Mutating a minibinder against a DUF1579 domain-containing protein

A leucine on the last strand of the target, a DUF1579 domain-containing protein, lay at the centre of the site, with aromatic side chains beside it and polar loops around the rim. The starting design, a helical minibinder of 73 residues, met this surface with its first, third and fourth helices and two loops. All structures and outcomes described here were predicted by computation, and none was measured.

Target sequence: MKKIIILISTLLTLSNNAWANGNCSEAEYRQFDFWLGQWQVTNKQNDNVSASKISSILDSCVILEEYQTPNGFKGKSLNMYDKQRKVWHQTWTDNSGLLLQLEGTLEGQSMVLKGRGKSAQGALLWHKISWTPNSDGSVRQHWQQSLDDGKTWATLFDGMYRKIKQ

Starting binder sequence: SSEEALKALREFLAKNQDPADAIEKALVKYKDESIATIGQALVDSYKDMDFPDAKEHVKKLEKVLKKYKEEKQ

This is the structural model for those sequences.
Amino acid sequence: MKKIIILISTLLTLSNNAWANGNCSEAEYRQFDFWLGQWQVTNKQNDNVSASKISSILDSCVILEEYQTPNGFKGKSLNMYDKQRKVWHQTWTDNSGLLLQLEGTLEGQSMVLKGRGKSAQGALLWHKISWTPNSDGSVRQHWQQSLDDGKTWATLFDGMYRKIKQ
Amino acid sequence: SSEEALKALREFLAKNQDPADAIEKALVKYKDESIATIGQALVDSYKDMDFPDAKEHVKKLEKVLKKYKEEKQ
């Protein structure tokens, strides 16, 4: 009876250590964690104040974005580090039916993702989005498009994320 | 030249958050049709997007392009 109790205790200790580490624990998976939080989002284009909830899901393997404006626009994205290709990937979709797929890496302090798009007329374009954490805890998001294969970049959205606190 | 105008537009876009402001500055400096053509291409691209910010870009860009057309007359 005493030998069986010792064996069970040893197995439980090993099991706890293995599960405590979890999946997606490598440093690269944390490169976008500065974006986690509940945010108020403003921009220079208008006086709108939007809300964004950025959460860690799937045992910290994925960052979920849930974004909405006061006017009823809503979008979500899934953000993950693809270890095999060593790039970050975002899939965005929204209630206009847009699908946007972006990939890239951390460049300095900024997460920089790019993806191809098409206009309704079939013209190819680039999307580029950067997220830059600031020392005051805010995050700048700058979304640009290029109609000339990266020669010029025009802003679509340039906004500031600030934490919501009561 | 158009190359100089496009270089200036590229610099203004990099410095400005508002593409309408960048197009306007380049048109004031060079009065080049290639800049107006790019401005219209931006209008057409933003019109395909159902983002509130894209609608604001269209409104501002169309005003800039209309003013340029009138001043050319």

The first candidate, I38Y/D53E, was predicted to improve binding. On binder helix 3, Tyr38 reached target Thr152, whereas isoleucine had made no lasting contact. On helix 4, Glu53 kept the aspartate's contacts with target Asn43 and Phe157, and added a hydrogen bond to Asn46 and packing against Gln45. Greater reach may have helped at either position, and both mutations were carried forward.

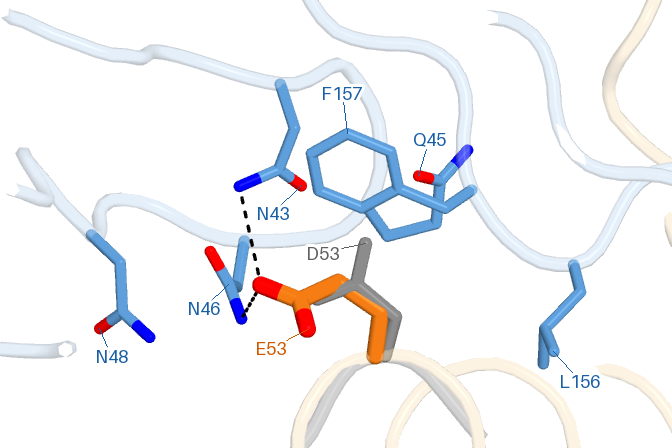
D53E beside target Asn43, Gln45, Asn46 and Phe157, with the old side chain in gray, the new one in orange and target residues in blue. Only one of the repeated predictions is pictured each time, with dashes for its possible hydrogen bonds; the description keeps to bonds found in a majority of the models.

The predicted effect of Y38M/E56K was strongly negative. The binder could no longer be placed reliably, so its new contacts were unknown. Binder Tyr38 had rested on target Thr152, while Glu56 had only grazed target Gln45. Either losing the ring or reversing the charge could have been responsible.

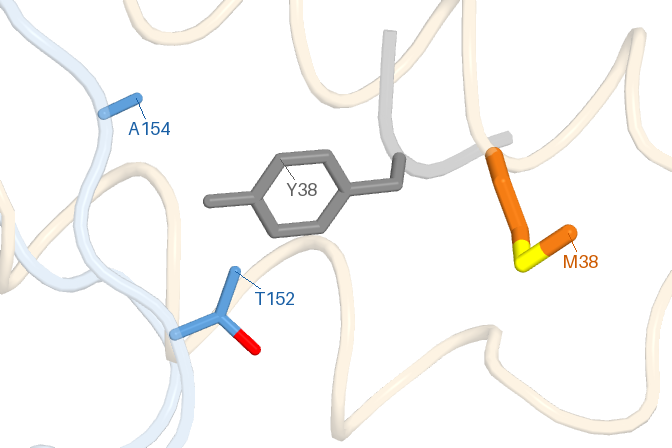
Y38M, laid onto the earlier design's pose, near target Thr152 and Ala154.

Y38I/S45N/M49Q/E53D was predicted to impair binding severely, and gave no dependable complex. Besides undoing both retained mutations, it replaced binder Ser45, which had hydrogen-bonded to target Gln45's distant counterpart Gln145, and binder Met49, which had lain against target Trp143 and Leu156. A polar glutamine may have suited that hydrophobic patch poorly, although its share could not be separated.

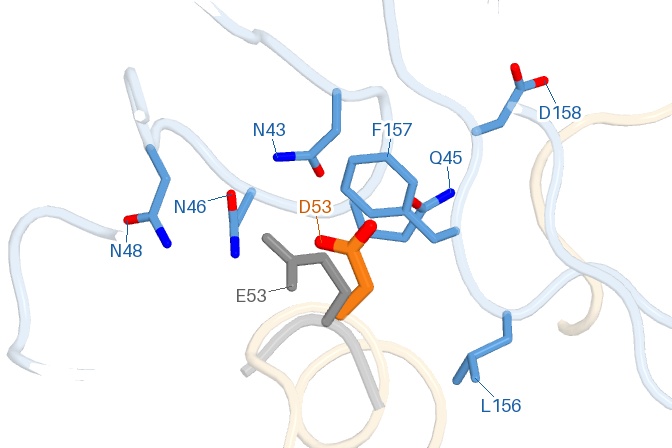
E53D, superimposed on the earlier pose, among target Asn43, Gln45, Asn46 and Phe157.

For P19H/A54I, the predicted effect was large and negative. Binder Pro19, on helix 2, had sat at the edge of target Ala154 and Thr155, and binder Ala54 just within reach of target Leu156. No convincing arrangement emerged, perhaps because larger side chains did not fit so near the strand.

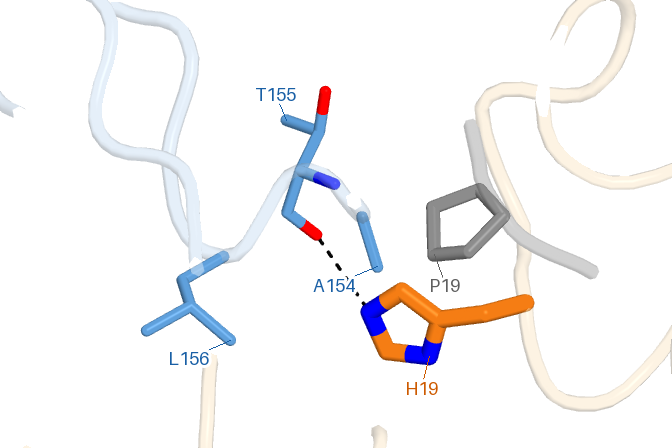
P19H next to target Ala154, Thr155 and Leu156.

Q17D/E53L was predicted to impair binding greatly, leaving the binder's placement uncertain. Leucine could not supply the hydrogen bonds from binder Glu53 to target Asn43 and Asn46. Binder Gln17, in the first loop, had brushed target Lys44, Thr155 and Asp158, the last of which might have repelled an aspartate.

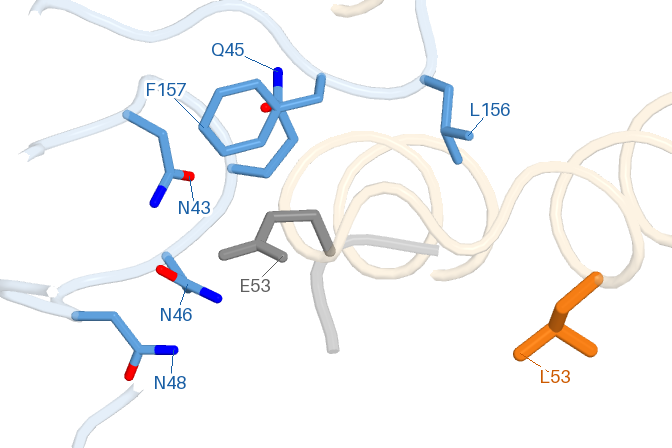
E53L, overlaid on the earlier pose, with target Asn43, Gln45, Asn46 and Phe157.

The candidate R10S/P52Y had a negative predicted effect. On binder helix 1, Ser10 still touched target Thr152 but lacked the arginine's contact with Lys151. Binder Tyr52 lay against target Asn46, whereas proline had met Phe73, and binder Glu53 lost its hold on target Gln45 and Asn46. These losses apparently outweighed a new hydrogen bond from binder Gln17 to target Asp158.

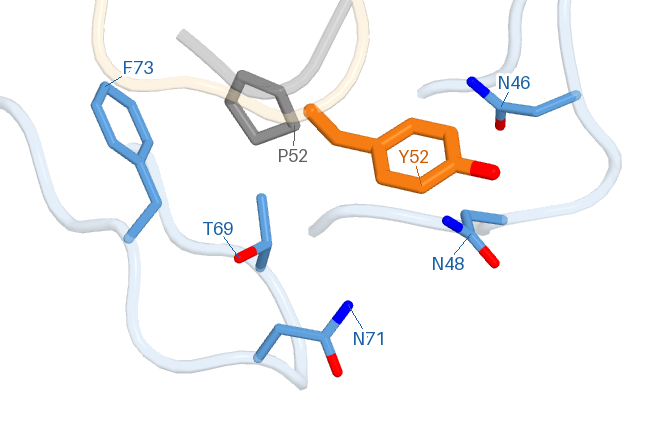
P52Y among target Asn46, Thr69, Asn71 and Phe73.

With Q17H/P19Y, the predicted effect was strongly negative. Both original binder residues had made only glancing contact around target Thr155, and the candidate had no trustworthy pose. Two rings may have crowded this edge of the interface, but the contacts did not establish a cause.

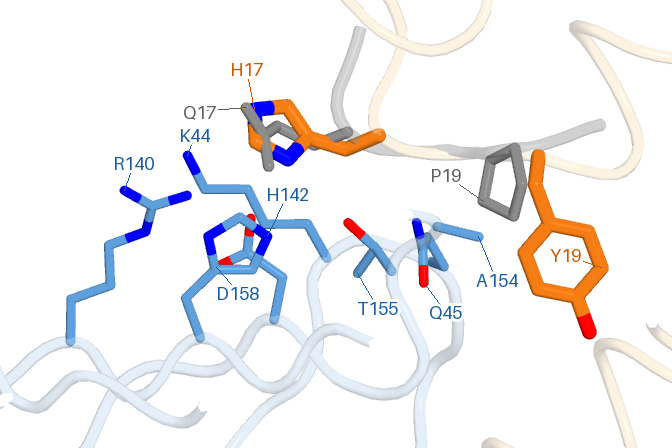
Q17H/P19Y near target Lys44, Ala154, Thr155 and Asp158.

Q17T/D48G was predicted to improve binding. Where glutamine had hardly engaged, binder Thr17 packed against target Thr155 and Asp158, hydrogen-bonded to Asp158, and formed a backbone hydrogen bond with target Gln45. Binder Gly48 largely gave up the aspartate's contacts with target Ser119 and Ala120. The contacts pointed to threonine, but neither mutation was tested alone, and both entered the best design so far.

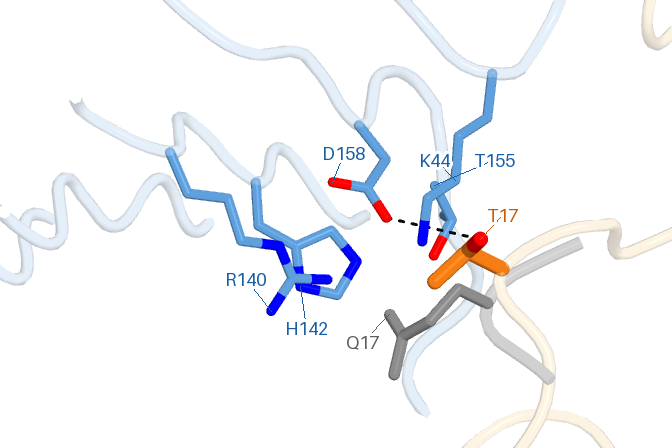
Q17T with target Lys44, His142, Thr155 and Asp158.

S45H/F51S was predicted to impair binding sharply. Binder His45 preserved the hydrogen bond to target Gln145 and added packing on Leu147. In the loop after helix 3, however, Ser51 lost the phenylalanine's contacts with target Phe73, Trp143 and Phe157. Binder Thr17 and Leu42 also lost contacts. A small polar residue was probably a poor match for the aromatic cluster.

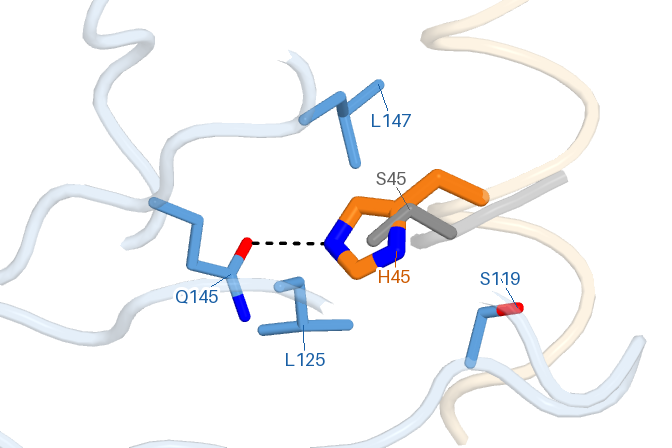
S45H beside target Ser119, Leu125, Gln145 and Leu147.

L13Y/Y46A had a large negative predicted effect, and no reliable complex was obtained. Binder Leu13 had rested on target Ala154, while binder Tyr46 had covered target Gln145 and Leu156 and hydrogen-bonded to the backbone of Thr155. Alanine offered neither ring nor hydroxyl, and tyrosine may have been too bulky at position 13.

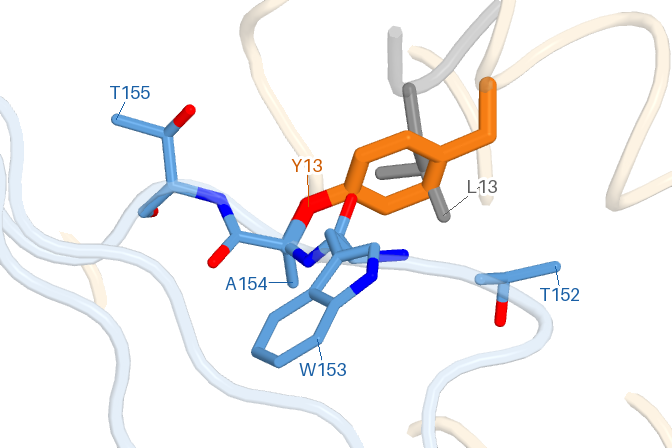
L13Y along target Thr152, Trp153, Ala154 and Thr155.

The predicted effect of T17I/F51W was negative. Binder Ile17 made no lasting contact, forfeiting the threonine's packing and hydrogen bonds. Binder Trp51 stayed against target Phe73 and Trp143 and reached Tyr67 and Trp92, but left Phe157. The missing hydroxyl offered a plausible explanation, though the larger ring might also have contributed.

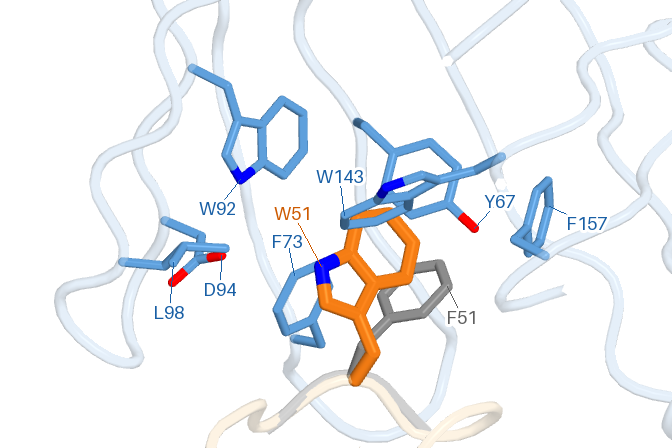
F51W among target Tyr67, Phe73, Trp92, Trp143 and Phe157.

R10G/F51A was predicted to impair binding heavily. Binder Gly10 lost the arginine's hydrogen bond to target Thr152, and binder Ala51 retained target Phe73 but no longer reached Trp143 or Phe157. The aromatic cluster was probably left underfilled, and glycine may also have loosened helix 1.

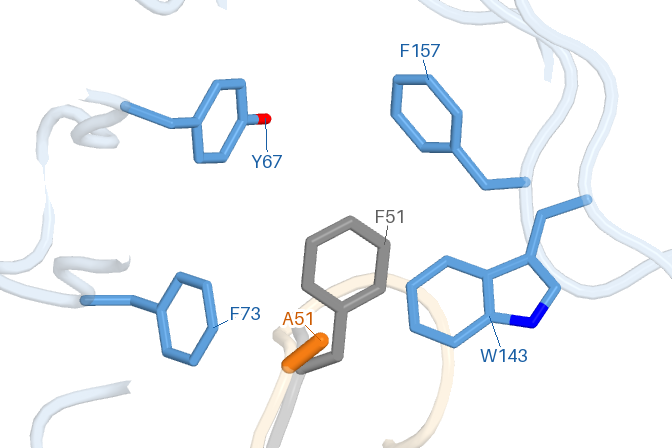
F51A with target Tyr67, Phe73, Trp143 and Phe157.

For S45Y/M49V, the predicted effect was positive. Binder Tyr45 exchanged the serine's hydrogen bond for packing across target Ser119, Leu125, Gln145 and Leu147. Binder Val49 kept target Leu156 but lost the methionine's contact with Trp143. Broader coverage or a more compact hydrophobic loop residue could have explained the gain, and both mutations were kept.

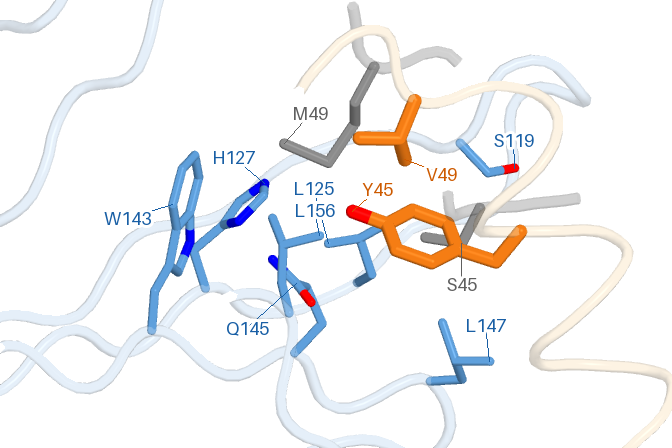
S45Y/M49V against target Ser119, Leu125, Trp143, Gln145, Leu147 and Leu156.

F12L/T37K/Y45S/D50G was predicted to improve binding. Restoring binder Ser45 traded the tyrosine's packing for the hydrogen bond to target Gln145. Binder positions 12 and 37 had no steady target contact before or after, and Gly50 only skimmed target Ser96, where aspartate had packed. Elsewhere, binder Tyr38 and Leu42 gained target Leu147, and binder Asp44 made a backbone hydrogen bond with target Ala120, although Thr17 lost its bond to target Asp158. Helix 3 may have settled more favorably, but no single mutation could be credited. This became the best design so far.

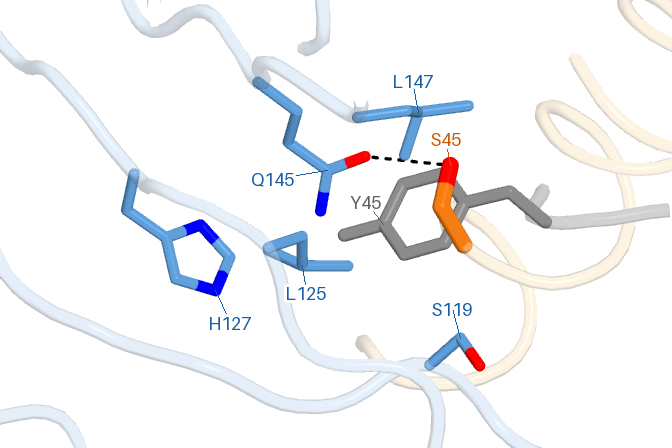
Y45S near target Ser119, Leu125, Gln145 and Leu147.

Y38G/S45N/E53Q/H57M had a strongly negative predicted effect and could not be positioned with confidence. Glycine removed the binder ring lying on target Leu147 and Thr152. The other mutations altered binder residues that had hydrogen-bonded to target Gln145, Asn43, Asn46 and the Leu156 backbone, so several interactions may have failed together.

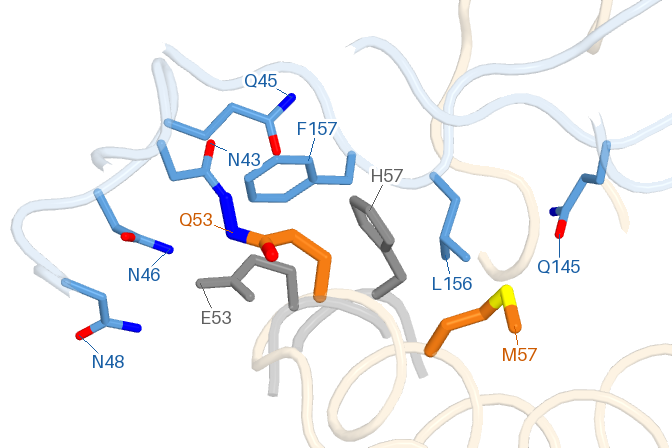
E53Q/H57M with target Asn43, Gln45, Asn46, Leu156 and Phe157.

The predicted effect of F51L/K60L was essentially neutral. Binder Leu51 retained target Phe73, Trp143 and Phe157 while losing Tyr67 and Leu156, and binder Leu60 lacked the lysine's faint contact with target Gln45. Binder Arg10 gained a salt bridge to target Asp148, whereas Glu56 lost its hydrogen bond to target Asn46. Leucine seemed an adequate substitute in the aromatic cluster, but the mutations were not carried forward.

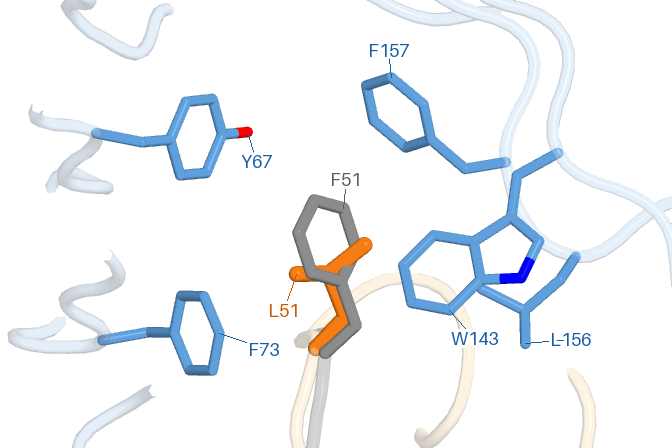
F51L among target Tyr67, Phe73, Trp143, Leu156 and Phe157.

The best design overall came from the fourteenth candidate. It differed from the start by F12L/Q17T/T37K/I38Y/D48G/M49V/D50G/D53E and was predicted to bind far better, with a confidently modelled interface.

Final binder sequence: SSEEALKALRELLAKNTDPADAIEKALVKYKDESIAKYGQALVDSYKGVGFPEAKEHVKKLEKVLKKYKEEKQ

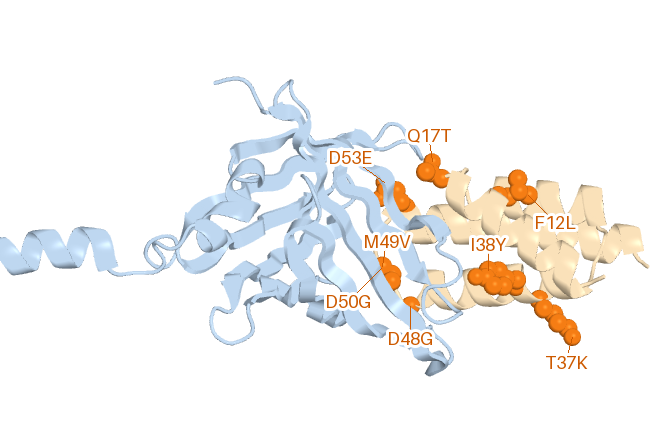
The whole final complex, with the target in pale blue, the binder in pale orange and side chains that differ from the start as orange spheres.

The predictions favored a binder that surrounded target Leu156 and filled the neighbouring aromatic cluster. That meant a sizeable hydrophobic residue, phenylalanine or leucine, at binder position 51 and a nonpolar one such as valine at 49, with binder Tyr46 and His57 combining packing with hydrogen bonds to the strand's backbone. Binder Arg10, Leu13, Tyr38 and Leu42 extended the interface over target Leu147, Thr152 and Ala154. At the polar rim, the preferred designs had threonine at binder position 17, beside target Asp158, and glutamate at 53, reaching target Asn43 and Asn46, while binder position 45 accepted serine or tyrosine.

The predictions disfavored small residues at binder position 51, added bulk at 13, 19 and 54, and the loss of Arg10, Tyr38, Tyr46 or Glu53. Because every candidate combined mutations, each of these preferences remained an inference.